The binder covered a largely helical, arginine-rich surface of a GNAT family N-acetyltransferase from an Actinomycetes bacterium. Tryptophan, valine and histidine side chains lay among the charges there, and two helices of the 82-residue minibinder rested across them. Nothing here was measured: every structure and every effect on binding was predicted by computation.

Target sequence: MNPHTEIVDLSPGDFVSARWEIAEVYRRAFAEQQYPHPEREVVRFRNVLSHHAERSGFRCKVARDERGVLGVAYGYTGTGGQWWHDVVAAALPSEEAEQWLGDCFELVELHLMPEAQGLGVGGQLHDELLASLPHSTAALSTLDAETRALHLYKKRGWVPLLTNFEFPGGAKPFLIMGLELRPGIPPPDPGATRPAALSGE

Starting binder sequence: SLYNFEDFEGDSAEAFFSKLYEVLMNTDDFESVEQLIDYINEAVDVFLDKLEKKGKKTRFSREELATLDSVQEKAIARFKAR

A model of the two together, with the target as the first chain:
Amino acid sequence: MNPHTEIVDLSPGDFVSARWEIAEVYRRAFAEQQYPHPEREVVRFRNVLSHHAERSGFRCKVARDERGVLGVAYGYTGTGGQWWHDVVAAALPSEEAEQWLGDCFELVELHLMPEAQGLGVGGQLHDELLASLPHSTAALSTLDAETRALHLYKKRGWVPLLTNFEFPGGAKPFLIMGLELRPGIPPPDPGATRPAALSGE
Amino acid sequence: SLYNFEDFEGDSAEAFFSKLYEVLMNTDDFESVEQLIDYINEAVDVFLDKLEKKGKKTRFSREELATLDSVQEKAIARFKAR
């Protein structure tokens, strides 16, 4: 990692003020995935940023150096009435939904410029974003494929809650993953294997 | 009911943003900010699909993105004021 690279917190206001720079990180990271209409994905990403910044529990970390922002990670508290929260909660058995989503920080986005990948920056952003959160758990969705992001999440102890999950209106399979953030009750014990949908079966 | 952007015939970003603004400022049909943002995103997709079928540029300039941001911010402000 460049010795001048630092991880800093952005307030909701600073996050919104930096939205085009944050969107450039997304555009650069997304371009490597060869989607047919990458510009549309960037517009979709940009259009939700101010709304996300207003959500309870919003937290954002950026990696930057003298060249600018090299990486961004952000999330917020998941609550009923939010589309992602409600869709995922409905797909889980109710006990699992309460355990994993009832007091949950959603890791919404984690992106790096290509030149920042493979240098530990993604792991550092991840760890700093989740540090000292008051929530019991975190949750995320990621492409259900062998990606750099999935390898990071596995190394950090994230577990699948749903595998091969298709969001309404979407065609790509996702993993829904959970992480226990606080010392406390582990996932349920006997019969505590994740339900078949969570294990990818 | 909401305007269907499949019916929009203009080819310029300026015309598109003007129509989008007109629709957003004259409707009470949204139930949430999320629904409003989804409508804007779908309108953009439809517009850019039509440009692509005509062999035209399908990427907004920075100035055009700033205009889209302004349209969205005003629509959200109106929604919240109701």

In the starting model, binder helix 2 ran from target H51 and R55, past N47 and R44, to R40. Binder helix 3 met target W20, R19, R46, N47 and E54. Most of the salt bridges joined a binder carboxylate to a target arginine. Each mutant was made from the best design so far and compared with it.

The first mutant combined L48->A with L65->Y, and its predicted affinity was much lower. Binder L48, on helix 2, had lain against target R40, while L65, on helix 3, had only grazed target V43 and R46. The mutant could not be placed on the target with confidence. Alanine may have taken away the cover that leucine gave to the arginine's hydrocarbon stem, or tyrosine may have been too large, but the two effects could not be separated.

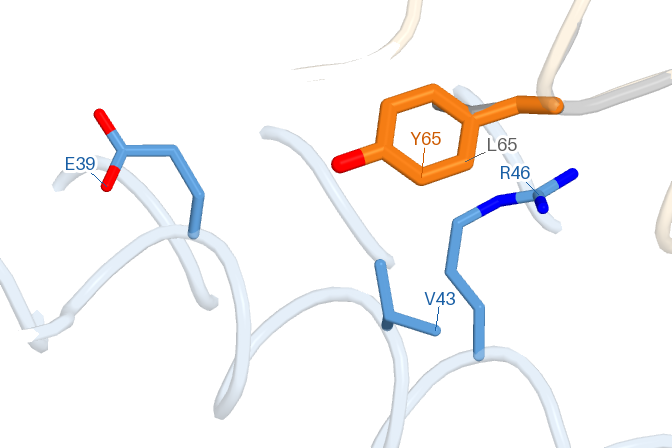
L65->Y near target E39, V43 and R46, with the mutant laid onto the earlier design's pose; in close-ups the old side chain is gray, the new one orange and the target's residues blue. Each close-up shows one of several predicted models, with close polar atoms joined by dashes; only those that persist from model to model count as bonds in the text.

I40->H lowered predicted affinity sharply. Binder I40, on helix 2, had made only glancing contact with target N47, and the histidine mutant had no reliable pose. So small a contact hardly explained the loss. Possibly the isoleucine supported the binder's own packing in a way that a polar ring could not.

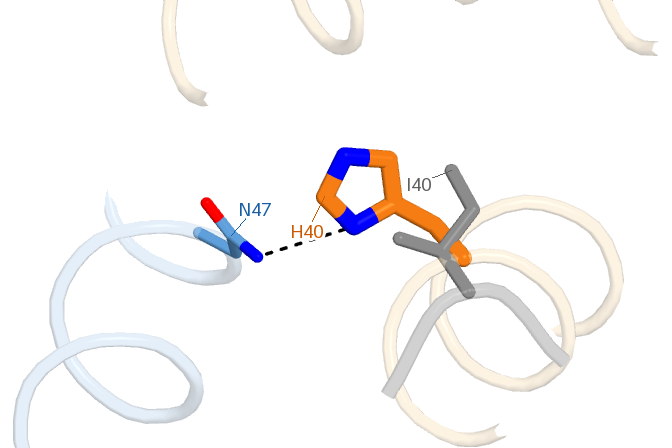
I40->H beside target N47.

With K80->E, predicted affinity was far lower. Binder K80, near the end of helix 3, had formed a salt bridge with target E54, an acidic spot on this mostly basic surface. No dependable binding mode emerged for the mutant. Reversing the charge presumably replaced an attraction with repulsion between carboxylates.

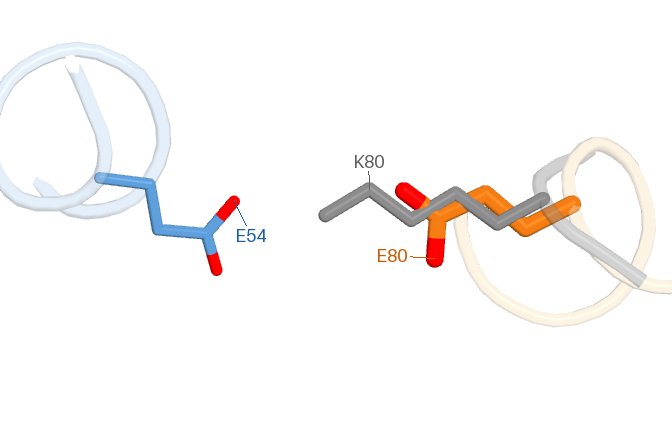
K80->E beside target E54.

E34->R brought a large drop in predicted affinity. Binder E34, on helix 2, had been paired with R55 in a target loop, and the mutant's placement was uncertain. An arginine here would have removed the salt bridge and set one positive charge against another, a likely reason for the drop.

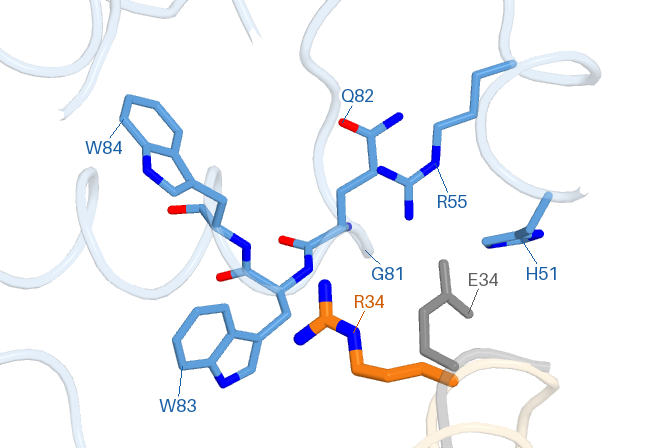
E34->R, laid onto the earlier design's pose, with target H51, R55, G81, Q82, W83 and W84.

R62->H gave lower predicted affinity. Binder R62, on helix 3, had rested against target W20, and the histidine mutant yielded no trustworthy pose. Arginine has a long stem and a flat, charged tip, both suited to lying on an indole ring. The shorter, mostly neutral histidine may have been unable to reproduce that fit.

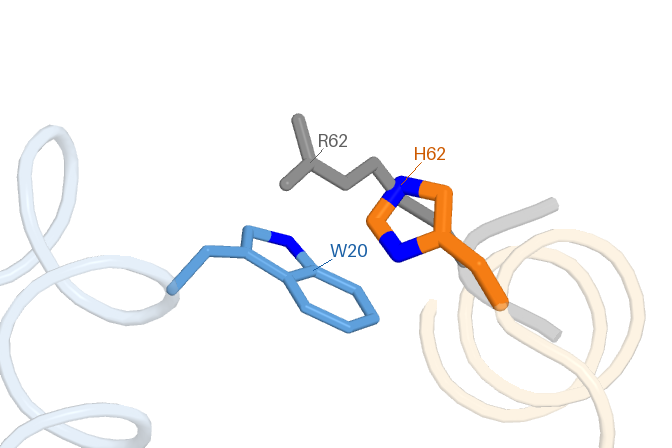
R62->H beside target W20.

A mutant carrying E34->Q and L68->Y had much lower predicted affinity. Glutamine kept the size of binder E34 but lacked the charge that had paired with target R55. Binder L68, on helix 3, had just brushed target V43 and N47, and tyrosine added bulk there. The pose was unresolved, and either the missing charge or crowding could have been responsible.

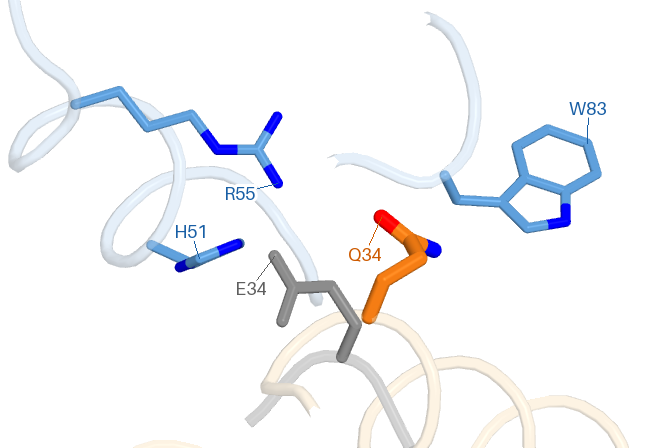
E34->Q with target H51, R55 and W83.

Pairing E34->R with L68->G also left predicted affinity far lower. Again there was no convincing pose. Glycine removed the binder side chain near target V43 and N47 and tends to destabilize helices. However, the charge reversal opposite target R55 had already caused a large loss alone, so this mutant revealed little about position 68.

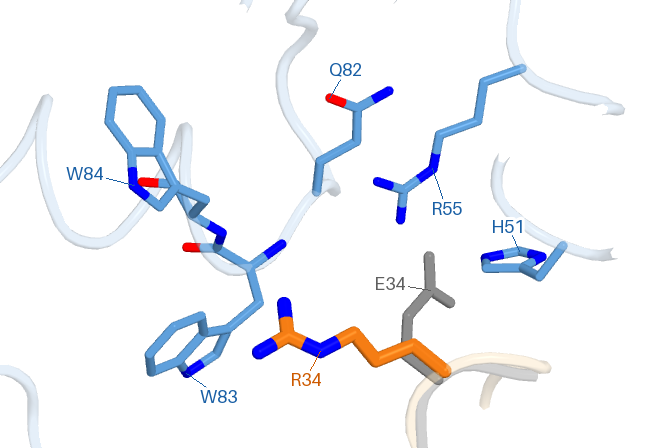
E34->R in the double mutant, laid onto the earlier design's pose, with target H51, R55, Q82, W83 and W84.

A66->E raised predicted affinity. Binder A66, on helix 3, had made no consistent contact with the target, whereas the longer glutamate reached target W20, one helical turn from binder R62. Binder D69 stopped packing against target R19 in this model. The gain plausibly came from covering more of the tryptophan, and a negative charge may also have suited the basic surroundings. This mutant became the best design so far.

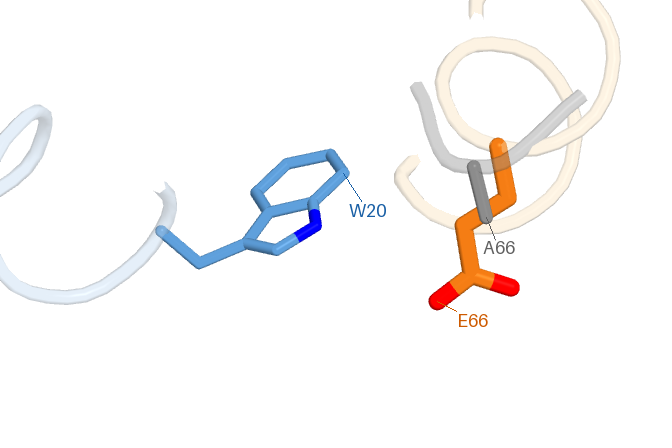
A66->E beside target W20.

For E34->L together with D45->E, predicted affinity fell a long way. In the best design so far, binder E34 packed against target H51 and hydrogen-bonded to it, besides pairing with R55. Binder D45, further along helix 2, formed salt bridges with target R40 and R44. The mutant had no well-defined pose. Leucine could supply neither the hydrogen bond nor the charge, and glutamate would have shifted the carboxylate at 45, but their shares in the loss were unknown.

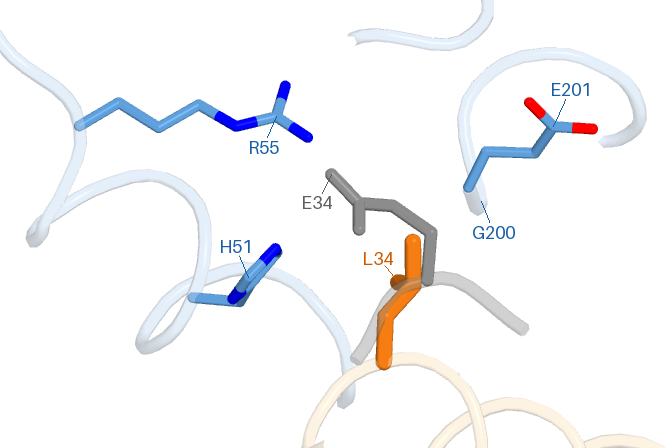
E34->L with target H51, R55, G200 and E201.

The combination of R62->K and K80->R had far lower predicted affinity. The modelled contacts did not explain this: binder K62 still lay against target W20, and binder R80 still formed a salt bridge with target E54. Both mutations preserved charge, so the shape of the charged group may have mattered at one or both positions.

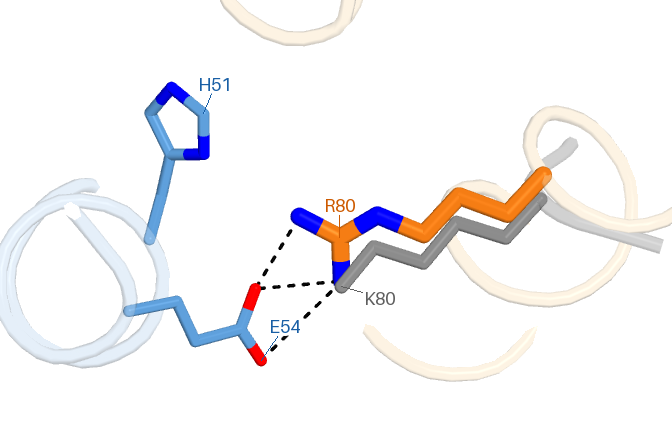
K80->R with target H51 and E54.

V33->I left predicted affinity essentially unchanged. Binder V33, on helix 2, had packed against target H51, and isoleucine did the same. Both side chains branch at the beta carbon, and the extra carbon seemed to be accommodated without adding much. The mutation was not kept.

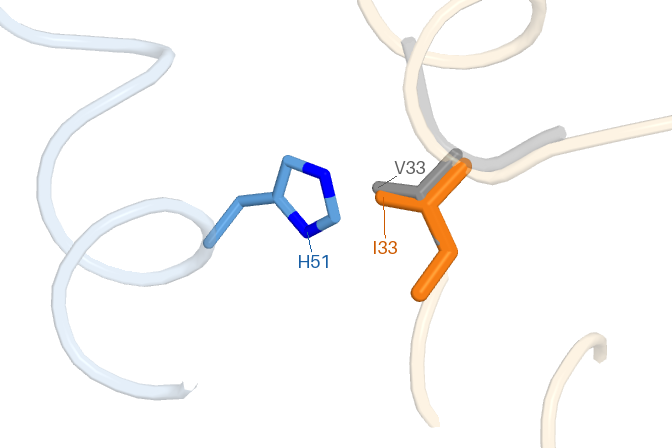
V33->I beside target H51.

V33->L with D45->E gave much lower predicted affinity. Before these mutations, binder V33 had rested on target H51 and binder D45 had bridged target R40 and R44; afterwards the binder's position was in doubt. Each mutation kept the chemical character of the side chain while changing its reach, and this mutant alone could not show which mattered.

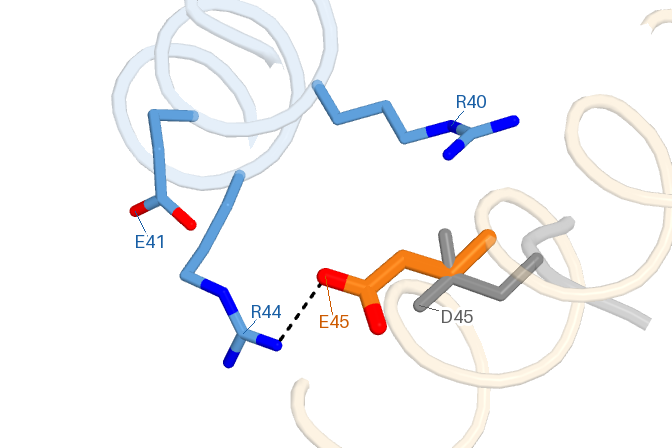
D45->E with target R40, E41 and R44.

On its own, V33->L lowered predicted affinity greatly. It too lacked a credible pose, so the preceding loss could be explained without D45->E. Valine and isoleucine had both fitted against target H51, while leucine branches one carbon further out. That difference suggested a need for a beta-branched shape at binder position 33, beyond simple hydrophobicity.

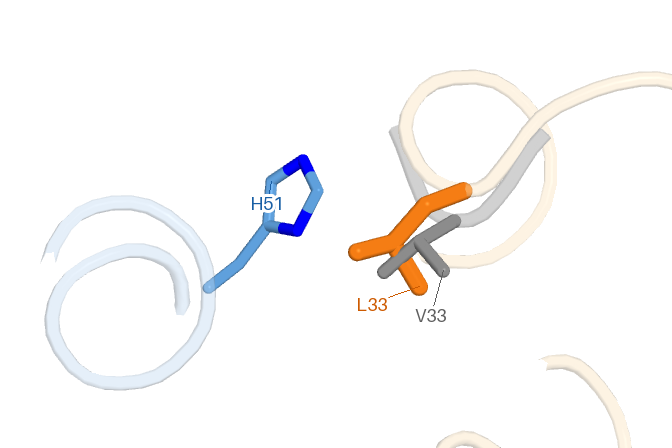
V33->L beside target H51, laid onto the earlier design's pose.

Predicted affinity was higher with D49->F. Binder D49, on helix 2, had formed a salt bridge with target R40, and the phenylalanine made no lasting target contact. Elsewhere, new packing appeared between binder V44 and target V43, binder D45 and target R40, and binder L48 and target E39, while binder E66 lost touch with target W20. Any benefit therefore seemed indirect, perhaps from a small resettling of helix 2. The mutant, which retained E66, became the best design so far.

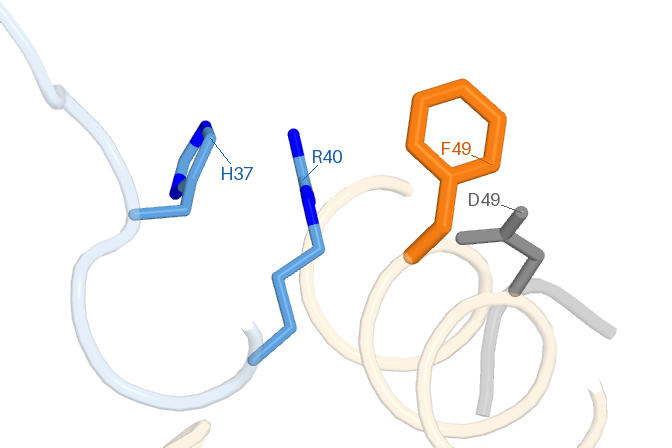
D49->F with target H37 and R40.

R62->F and D69->Q together produced a steep fall in predicted affinity. Binder R62 had lain on target W20. Binder D69, also on helix 3, had packed against target R19 and formed salt bridges with R19 and R46. The mutant's pose could not be established. Neutral glutamine would have left those arginines without their partner, and phenylalanine may have fitted the tryptophan less well than arginine, but neither mutation was tested alone.

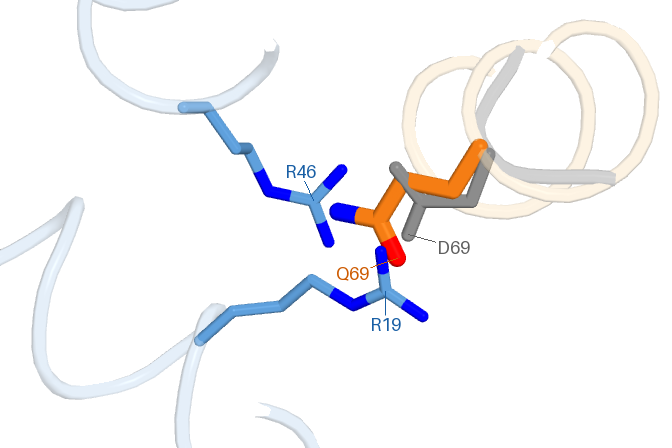
D69->Q with target R19 and R46, laid onto the earlier design's pose.

Combining V33->I with R78->K gave higher predicted affinity. Binder I33 packed against target H51 as valine had, and position 78, on helix 3, had no regular target contact as either arginine or lysine. The contacts offered no explanation. V33->I had been neutral in an earlier background and R78->K was never tried alone, so the gain belonged to the pair. Both were carried forward into the new best design so far.

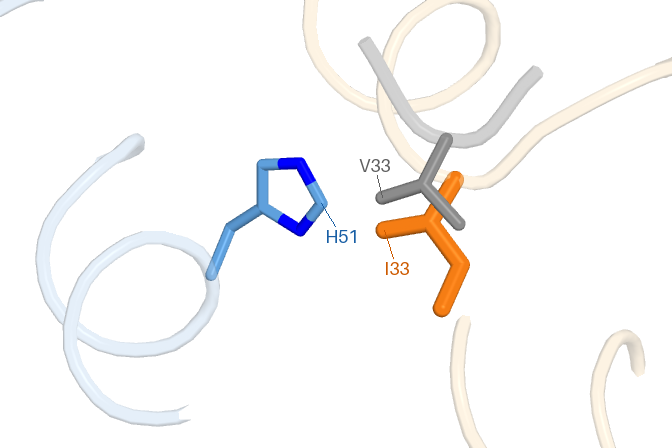
V33->I in the double mutant, beside target H51.

F49->D with Q72->I raised predicted affinity. Restoring binder D49 brought back its salt bridge with target R40. On helix 3, binder Q72 had packed against target N47 and hydrogen-bonded to its backbone; isoleucine kept the packing without the hydrogen bond. Binder I37 gained contact with target V48, binder E52 paired with target R40, and binder E66 returned to target W20. The packing by binder V44, D45 and L48 that had arrived with F49 disappeared.

Since D49->F had earlier been favorable, aspartate could not simply be called the better residue. The two may have supported slightly different seatings of the binder, with isoleucine at 72 suiting this one, though neither mutation was isolated in this background. Both were kept.

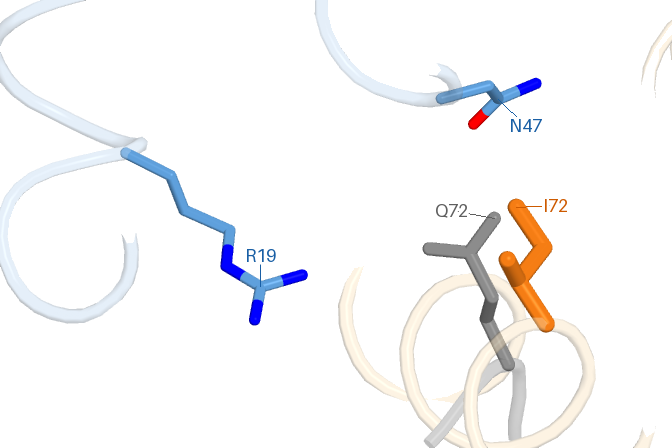
Q72->I with target R19 and N47.

This mutant was the best design overall, with a confidently modelled interface and much higher predicted affinity than the start. It differed from the starting binder by V33->I, A66->E, Q72->I and R78->K.

Final binder sequence: SLYNFEDFEGDSAEAFFSKLYEVLMNTDDFESIEQLIDYINEAVDVFLDKLEKKGKKTRFSREELETLDSVIEKAIAKFKAR

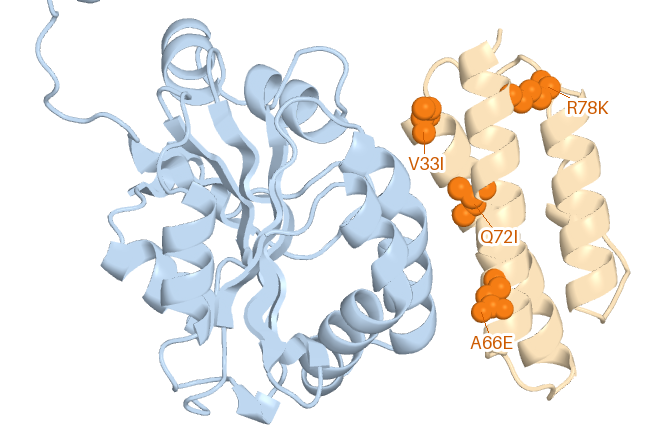
The whole final complex, with the target in pale blue, the binder in pale orange and the side chains that differ from the start as orange spheres.

For this target, the predictions favored a binder that met the arginines with carboxylates: binder E34 at target R55 and H51, D45 at R40 and R44, and D69 at R19 and R46. The evidence was most direct for E34, since D45 and D69 were only changed alongside other residues. Binder D49 and E52 also paired with target R40, although the salt bridge from 49 was dispensable. Opposite target E54, the preference was for lysine at binder position 80.

Between the charges, the predictions favored close packing. Target H51 suited valine or isoleucine at binder position 33, and target W20 suited long side chains, with binder R62 and E66 joined by L65 in the final model. Around target N47, the best design had binder I37 and I72 packing and N41 donating or accepting a hydrogen bond, while binder L48 covered target R40. The changes to avoid were charge reversal at binder 34 or 80, leucine at 33, and histidine at 40 or 62. Even swapping lysine and arginine at 62 and 80 together lowered predicted affinity greatly, so keeping the charge was no guarantee of keeping the fit.